# Mutating a minibinder against Plasmodium falciparum thioredoxin 2

The target was thioredoxin 2 from Plasmodium falciparum.

Target sequence: TKEVTSTNDDPLTPLNRFDKYYLRMFKKVPRLQQNGSNIINGVNMKNTVIVLYFFAKWCQACTMQSTEMDKLQKYYGKRIYLLKVDLDKNESLARKFSVKSLPTIILLKNKTMLARKDHFVSSNDLIALIKKHL

Starting binder sequence: PPLLSPEALEILREFARDQGVEDVEEFVREADEAVNDPEAAFEVFRKHIPKISPDFYILYYLLSP

Folding the sequences together gives this model.
């Protein structure tokens, strides 16, 4: 299956995007530990839904799932962060989340699991699910 | 002793390796040492920004206390 790296179709390079978030976090947030402030945005990581999407090259359904994840990212924009995880290269992370089948999608907010899908799930269903927690 | 759990350190090592970081153990050690020091954390990630993606920073956030 094709691997999709769609953390943004941003014309800026990933490094430029990282610099923006990194600088905002450290220059606009007084202390990382105050009020449970998040690191990457300096202001809103605790309010951002992080979407862990586990995939692998051998996963036939993951091509379809990746398309749905692109739709999800487009719908929510910066209200979510889509973290695509290649299971074959990140076995310890997969083990931490007890990933036993692919695709697996896990929704997190403020480091708390909101929901988990261990099978193909449409973007529409994910949109509805995330909406409950925004 | 490390501030991050052994599980978190292993996760960060694997992810850094996946991202093509040259000296994975040094980078991960620096990140661990900085987990409670925002100025130090800034310098660790600034030092390595050309070699890593924001995905590592998100994972680091998730694994930090």
């Amino acid at each position: 299956t094709k691997e999709v790296t769609s953390t943004n179709d941003d014309p800026l390079t990933p490094l430029n995007r990282f610099d923006k978030y990194y600088l905002r976090m450290f220059k606009k947030v007084p202390r990382l530990q105050q009020n449970g402030s998040n690191i990457i945005n300096g202001v809103n990581m605790k309010n951002t839904v992080i979407v862990l999407y586990f995939f692998a090259k051998w996963c036939q359904a993951c091509t379809m799932q990746s398309t749905e994840m692109d739709k999800l990212q487009k719908y929510y924009g910066k209200r979510i962060y889509l973290l695509k995880v290649d299971l074959d290269k990140n076995e310890s992370l997969a083990r931490k989340f007890s990933v036993k089948s692919l695709p697996t999608i896990i929704l997190l907010k403020n480091k708390t699991m909101l929901a988990r899908k261990d099978h193909f799930v449409s973007s529409n269903d994910l949109i509805a699910l995330i909406k409950k927690h925004l | 002793p490390p501030l991050l759990s052994p599980e978190a350190l292993e996760i960060l090592r694997e992810f850094a390796r996946d991202q093509g970081v040259e000296d994975v153990e040094e980078f991960v050690r620096e990140a661990d040492e900085a987990v409670n020091d925002p100025e130090a954390a800034f310098e660790v990630f600034r030092k390595h920004i050309p070699k890593i993606s924001p995905d590592f920073y998100i994972l680091y956030y998730l694994l930090s206390p």

All structures and binding outcomes described here were computed, not measured.

## Mutant 1: F45V/Y57I

Scoring placed F45V/Y57I below the parent sequence, here the starting binder, in predicted binding. Binder Phe45 had rested against target Tyr22, and binder Tyr57 against target Phe18 and Ile40. The mutant could not be placed reliably, perhaps because removing both rings left too little packing on this aromatic patch. It was discarded.

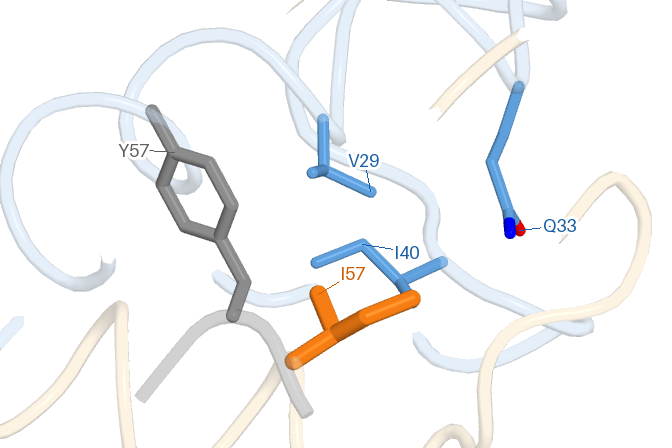
Y57I near target Val29, Gln33 and Ile40, with the old binder overlaid on the new pose (old side chain gray, new orange, target residues blue). The close-ups each come from a single predicted structure, whose polar contacts are dashed; the text goes by what most predictions agree on, which may be fewer bonds.

## Mutant 2: I11A/D55E

Introducing I11A/D55E lowered predicted affinity, and the parent sequence stayed. Binder Ile11 had packed against target Ser92, Leu93 and Lys96, while binder Asp55 hydrogen-bonded to target Tyr81 and touched Leu83. No dependable complex emerged. Alanine offers less hydrophobic surface and glutamate may overshoot Tyr81, so either could have contributed.

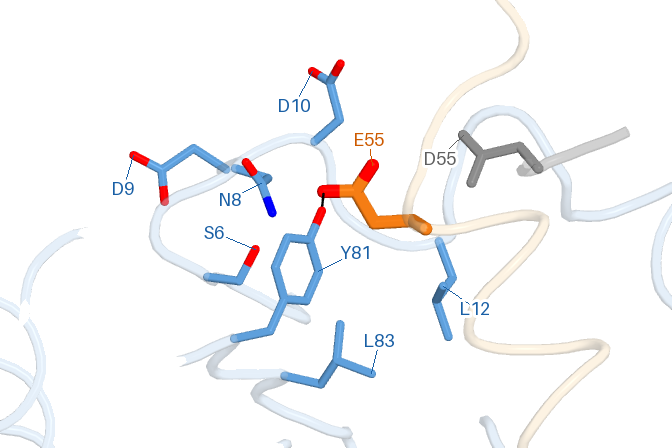
D55E, overlaid on the new pose, with target residues including Asp9, Tyr81 and Leu83.

## Mutant 3: F42Y/Y57V

Under F42Y/Y57V, modelled affinity probably went down, and the pair was dropped. Binder Phe42 had lain against target Tyr22 and Leu23, and binder Tyr57 against target Phe18 and Ile40. Adding a hydroxyl to one ring while removing the other may have disturbed this packing, but the mutant's placement was too uncertain to tell.

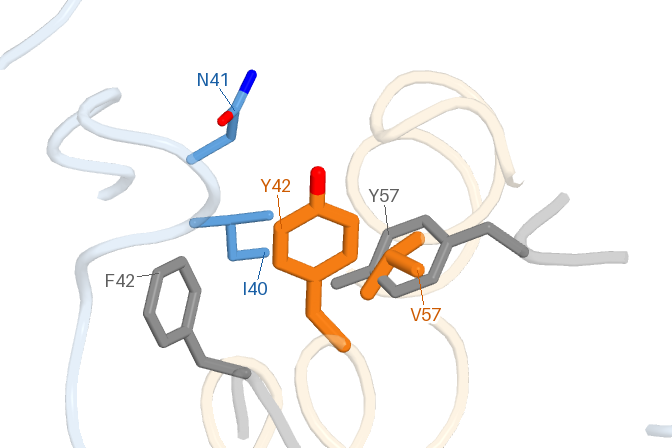
F42Y/Y57V, overlaid on the new pose, with target Ile40 and Asn41.

## Mutant 4: D18N/F42L

With D18N/F42L introduced, predicted affinity rose sharply, and this became the parent sequence. Binder Asp18 had formed a salt bridge with target Lys89 and a hydrogen bond with Asn90; neutral Asn18 bonded to the Lys89 backbone instead. In binder helix 3, Leu42 kept target Leu23 and exchanged Tyr22 for Asp19.

The pose shifted, letting binder Glu14 pack against target Asn90 and Glu91 and hydrogen-bond to the Leu93 backbone. Better seating of helix 1 may explain the gain, though neither mutation was tested alone.

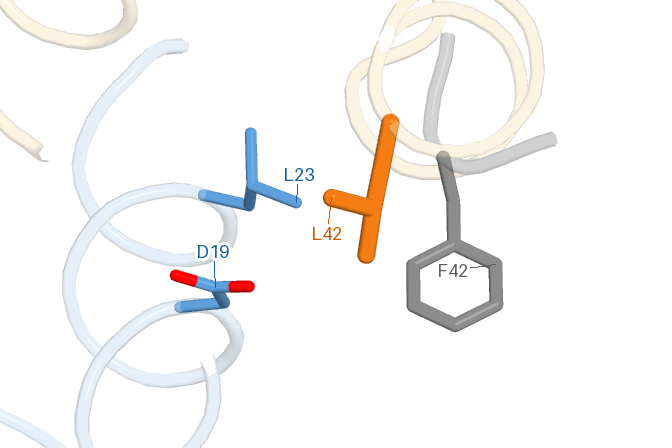
F42L, overlaid on the new pose, with target Asp19 and Leu23.

## Mutant 5: I11A/N18D/D55E

I11A/N18D/D55E pushed computed binding far downward and was rejected. No trustworthy pose remained. The binder lost the Ile11 bulk that had covered target Leu93 and the Asn18 amide, which can donate a hydrogen bond to the target Lys89 backbone as aspartate cannot. The acid facing target Tyr81 also grew longer.

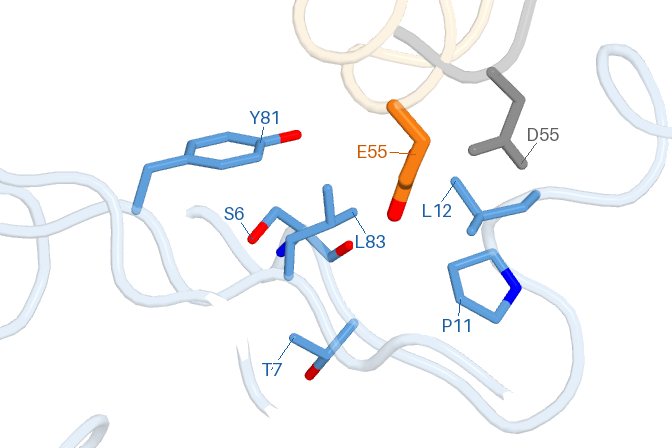
D55E, overlaid on the new pose, with target residues including Leu12, Tyr81 and Leu83.

## Mutant 6: I11A/D55E

The binder received I11A/D55E, and the predicted outcome was a steep decline, so the parent sequence stayed. Placement was again unreliable, even with binder Asn18 intact. Altering the residues facing target Leu93 and Tyr81 was therefore enough for a large loss, although their shares could not be separated.

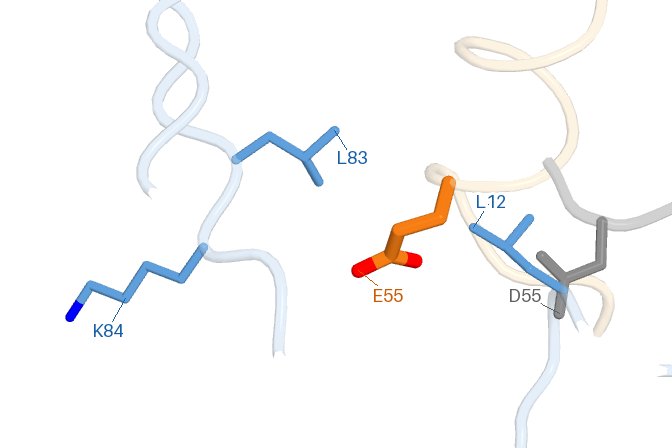
D55E, overlaid on the new pose, with target Leu12, Leu83 and Lys84.

## Mutant 7: V44A/S64L

Scoring put V44A/S64L above the parent sequence in predicted binding, and both mutations were carried forward. Near the binder's C-terminus, Leu64 kept serine's backbone hydrogen bond to target Lys111 and added packing against Phe26. That hydrophobic contact plausibly helped, although binder Pro65 lost its bond to target Lys111. Binder position 44 made no lasting contact either way, but could have acted indirectly.

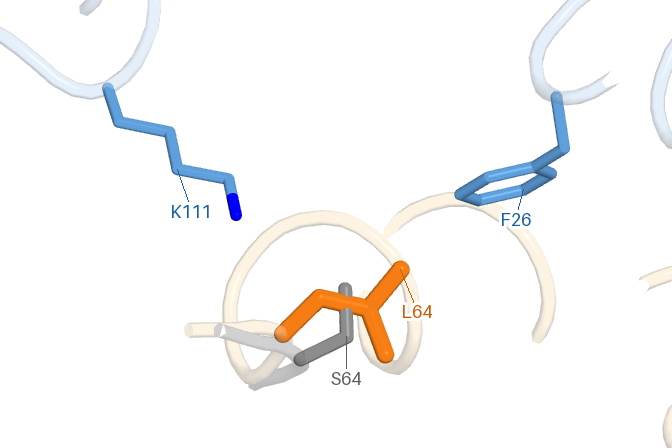
S64L with target Phe26 and Lys111.

## Mutant 8: N18D/L64S

Introducing N18D/L64S reduced expected affinity, and neither reversion was kept. Binder Asp18 lost the hydrogen bond to the target Lys89 backbone, and binder Ser64 no longer reached target Phe26. Binder Glu14 also gave up contacts with target Asn90 and Glu91, suggesting that both helix 1 and the tail had loosened.

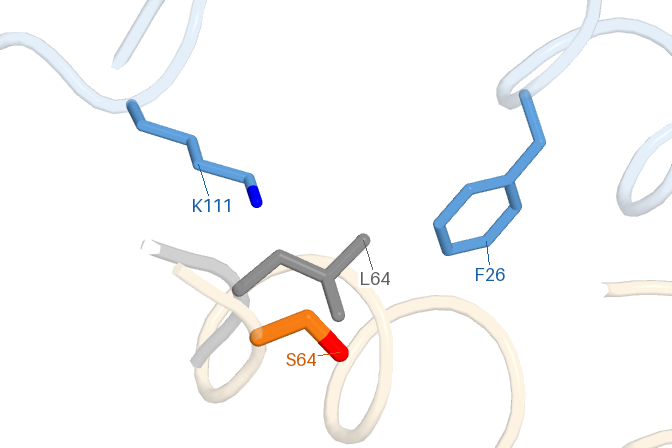
L64S with target Phe26 and Lys111.

## Mutant 9: I11T/E14H

Under I11T/E14H, predicted affinity went far down, and the mutant was set aside without a credible pose. Binder Glu14 had hydrogen-bonded to the backbone of target Glu91, Ser92 and Leu93 and to the Ser92 side chain. Histidine probably could not reproduce this carboxylate network, while threonine made the binder's contact with target Leu93 smaller and more polar.

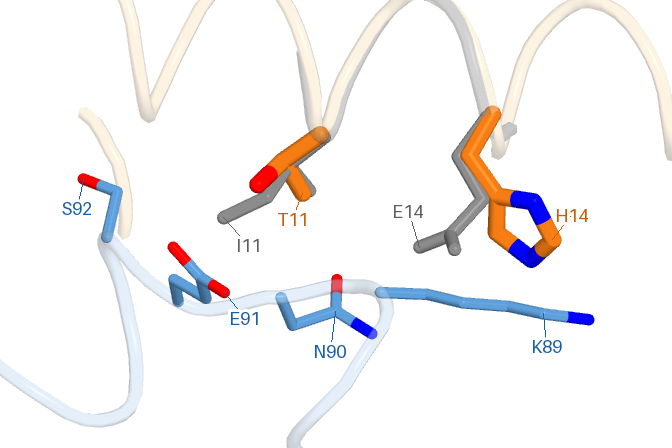
I11T/E14H, overlaid on the new pose, with target Lys89, Asn90, Glu91 and Ser92.

## Mutant 10: I11A/L64S

With I11A/L64S introduced, modelled affinity fell, and the parent sequence was retained. Binder Ala11 touched target Leu93 but not Ser92 or Lys96, and binder Ser64 lost target Phe26. As the pose shifted, the salt bridge from binder Glu7 to target Lys96 also broke. New contacts elsewhere apparently did not compensate.

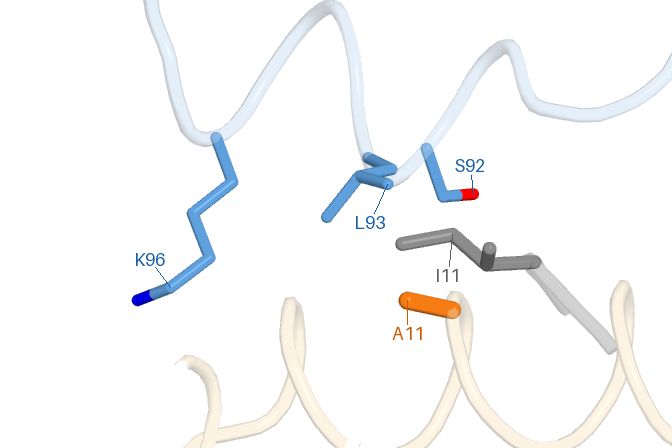
I11A with target Ser92, Leu93 and Lys96.

## Mutant 11: F15Q/P50K/Y57V

F15Q/P50K/Y57V pushed predicted binding upward and became the parent sequence. Binder Phe15 had lacked a stable partner, whereas Gln15 hydrogen-bonded to target Asn90, as binder Asn18 now did too. Binder Tyr57 had contacted target Phe18, Asp19 and Tyr22; the smaller valine sat against target Tyr22 and Phe26. Binder loop position 50 stayed out of steady contact. Amides seemed to suit the polar Asn90 site, but the gain could not be assigned to one mutation.

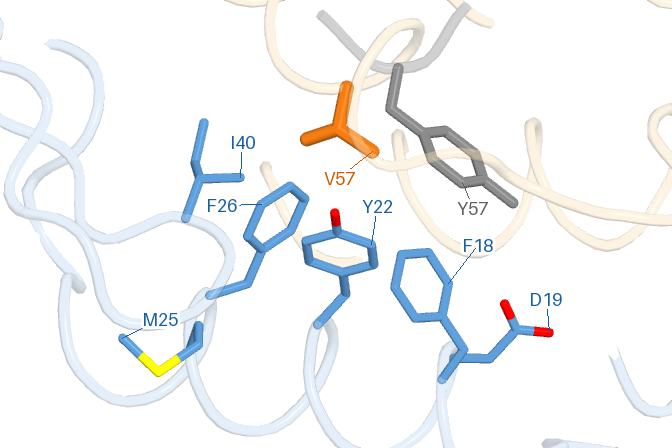
Y57V with target residues including Phe18, Asp19, Tyr22 and Phe26.

## Mutant 12: I11A/L64S

I11A/L64S was made in the new parent sequence, with essentially no change in predicted binding, and was not adopted. In a shifted pose, binder Ala11 retained target Ser92 and Leu93, while helix 1 gained contacts with target Glu3 and Val4. Binder Leu64 had already lost target Phe26, so serine sacrificed little. These differences may explain why the pair was now tolerated.

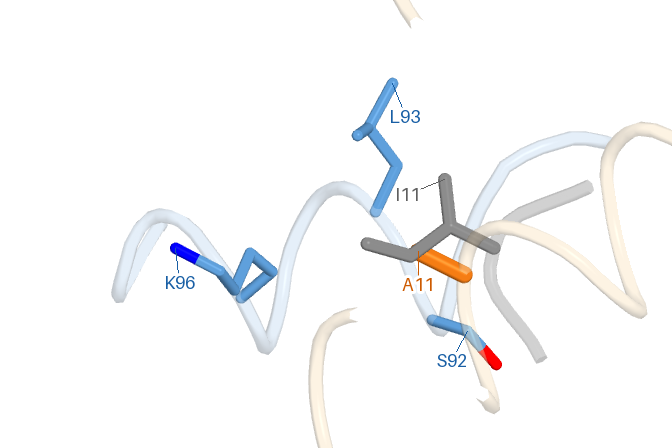
I11A beside target Ser92, Leu93 and Lys96.

## Mutant 13: I11Q/Q15F/I52L

Scoring left I11Q/Q15F/I52L far below the parent sequence in predicted binding, and it was discarded. Its bound position was unresolved. Binder Phe15 could not supply glutamine's hydrogen bond to target Asn90, and polar Gln11 probably suited target Leu93 poorly. Binder Ile52 had only grazed target Phe18 and Asp19.

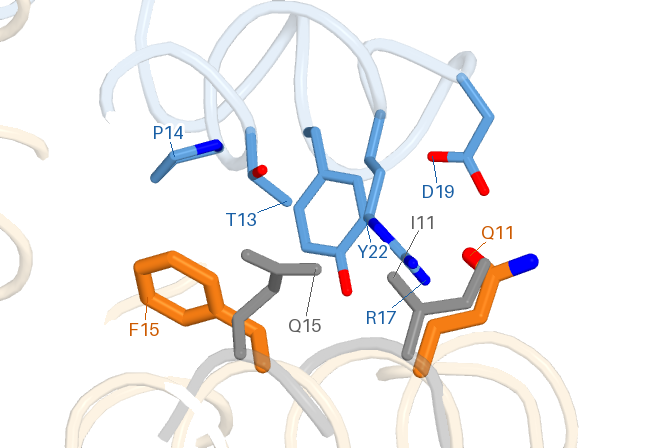
I11Q/Q15F, overlaid on the new pose, with target residues including Arg17, Asp19 and Tyr22.

## Mutant 14: Q15N/V57I

Introducing Q15N/V57I left computed affinity about the same, so the parent sequence stayed. The pose moved, and neither the shorter binder Asn15 nor Asn18 bonded to target Asn90. Binder Ile57 kept target Tyr22 and Phe26 and added a backbone hydrogen bond to Tyr22. Gains and losses may have cancelled.

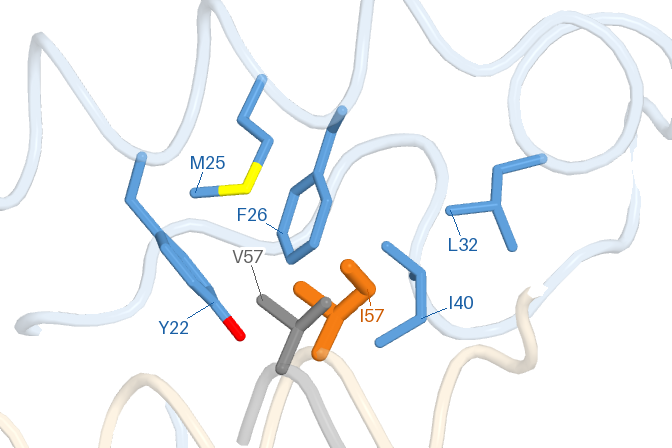
V57I with target residues including Tyr22, Met25 and Phe26.

## Mutant 15: S53N/L59I

Under S53N/L59I, predicted affinity went up slightly, and both mutations were kept. Binder Ile59 packed against target Leu83 and Leu93, as leucine had, while binder Asn53 lost serine's marginal contact with target Phe18. These contacts did not explain the gain, though a shift that brought binder Leu63 against target Lys96 may have helped.

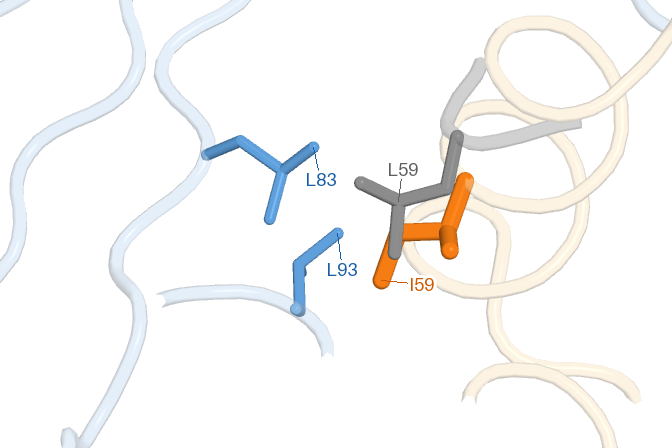
L59I with target Leu83 and Leu93.

## Mutant 16: I11V/L62D

With I11V/L62D introduced, expected affinity fell steeply, and the mutant was rejected. Binder Val11 kept isoleucine's partners. Binder Asp62 left target Leu108 for a salt bridge with Lys96, and in the altered pose binder Ile58 lost target Ile50. The ion pair was probably a poor substitute for hydrophobic packing on the target's strands.

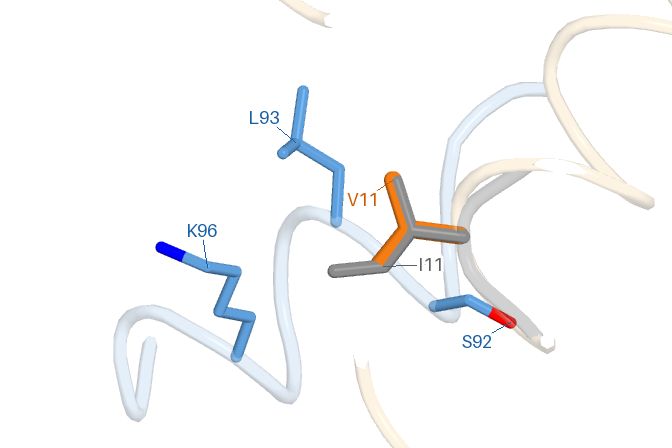
I11V, overlaid on the new pose, with target Ser92, Leu93 and Lys96.

## Mutant 17: F45Y/I59W

F45Y/I59W drove modelled binding far downward and was dropped. Both residues gained contacts: binder Tyr45 with target Phe18 and Tyr22, and binder Trp59 with target Leu52 and Val85. However, binder Asp55 lost its backbone bond to target Tyr81, and binder Ile58 and Leu63 lost target Ile50 and Lys96, respectively. The added bulk may have levered helix 4 out of place.

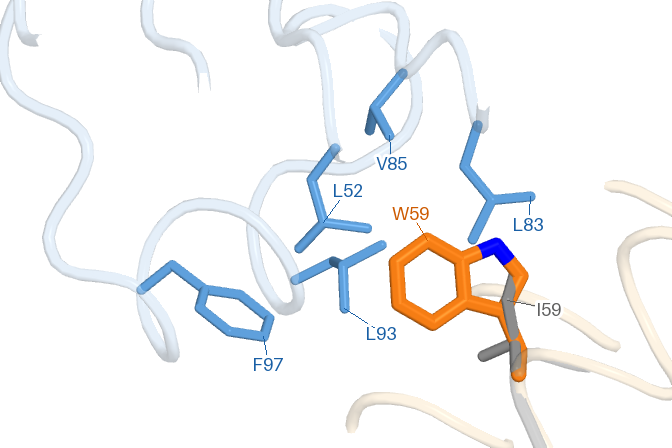
I59W, overlaid on the new pose, with target Leu52, Leu83, Val85, Leu93 and Phe97.

## Mutant 18: Y61F/L64S

The binder received Y61F/L64S, predicted binding was about unchanged, and the parent sequence remained. Despite a shifted pose, binder Phe61 still packed against target Met45 and Lys111, and both mutated residues kept their backbone bonds to Lys111. The tyrosine hydroxyl and leucine side chain thus appeared dispensable here.

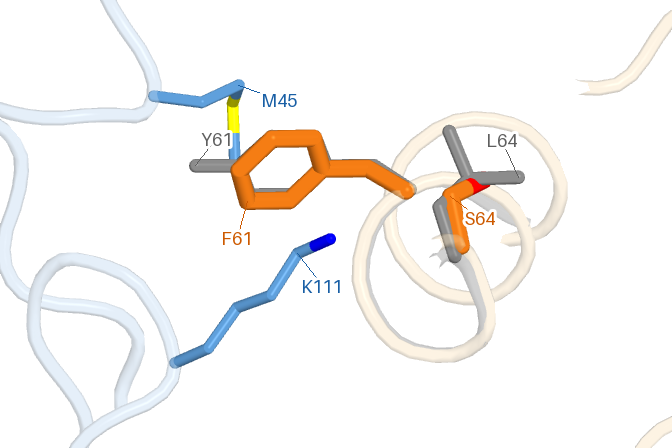
Y61F/L64S, overlaid on the new pose, with target Met45 and Lys111.

## Mutant 19: N36K/E39W

Scoring placed N36K/E39W roughly level with the parent sequence in predicted binding, and it was not carried forward. Binder position 36 had no persistent partner before or after. The pose shifted and binder Trp39 gained packing against target Leu23 and Lys28, but this extra surface brought no evident net benefit.

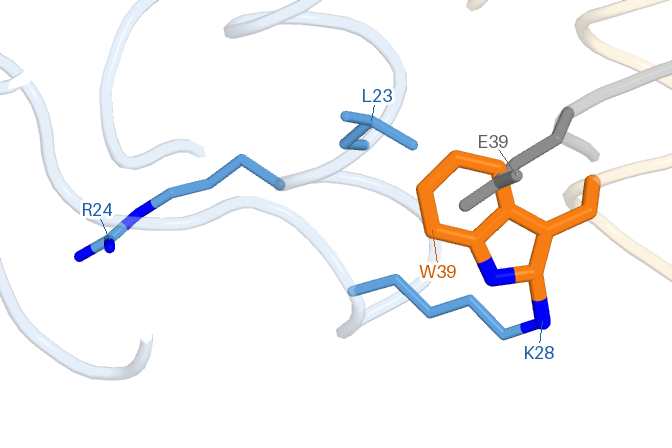
E39W with target Leu23, Arg24 and Lys28.

## The final design

Mutant 15 was the best overall, carrying F15Q/D18N/F42L/V44A/P50K/S53N/Y57V/L59I/S64L. Its predicted binding was far better than the starting binder's, and its interface was modelled with confidence.

Final sequence: PPLLSPEALEILREQARNQGVEDVEEFVREADEAVNDPEAALEAFRKHIKKINPDFVIIYYLLLP

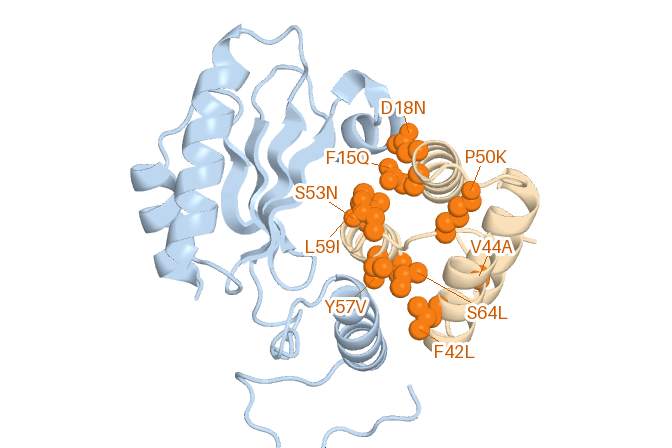
The final complex, with the target pale blue, the binder pale orange and side chains that differ from the start as orange spheres.

## What this target wants from a binder

On binder helix 1, the predictions favored hydrogen bonding to target Lys89 through Leu93: a carboxylate at position 14 for the target backbone, and the amides Gln15 and Asn18 for target Asn90 and Lys89. Beside them, they favored a nonpolar binder residue 11 against target Leu93. Isoleucine was the safest choice, and alanine was tolerated in only one background.

On binder helix 4, they favored Asp55 bonded to target Tyr81, and medium-sized aliphatic residues at 57, 58, 59 and 62 covering target Phe26, Met45, Ile50, Leu83, Leu93 and Leu108. Either tyrosine or phenylalanine served at binder position 61, and backbone bonds from positions 61 and 64 held target Lys111.

The predictions disfavored mutants with a polar residue at binder position 11, histidine at 14, aspartate at 18 or 62, glutamate at 55 or tryptophan at 59, although each came with other mutations. Extra contacts or a new salt bridge did not pay off when the packing of helix 4 was disturbed.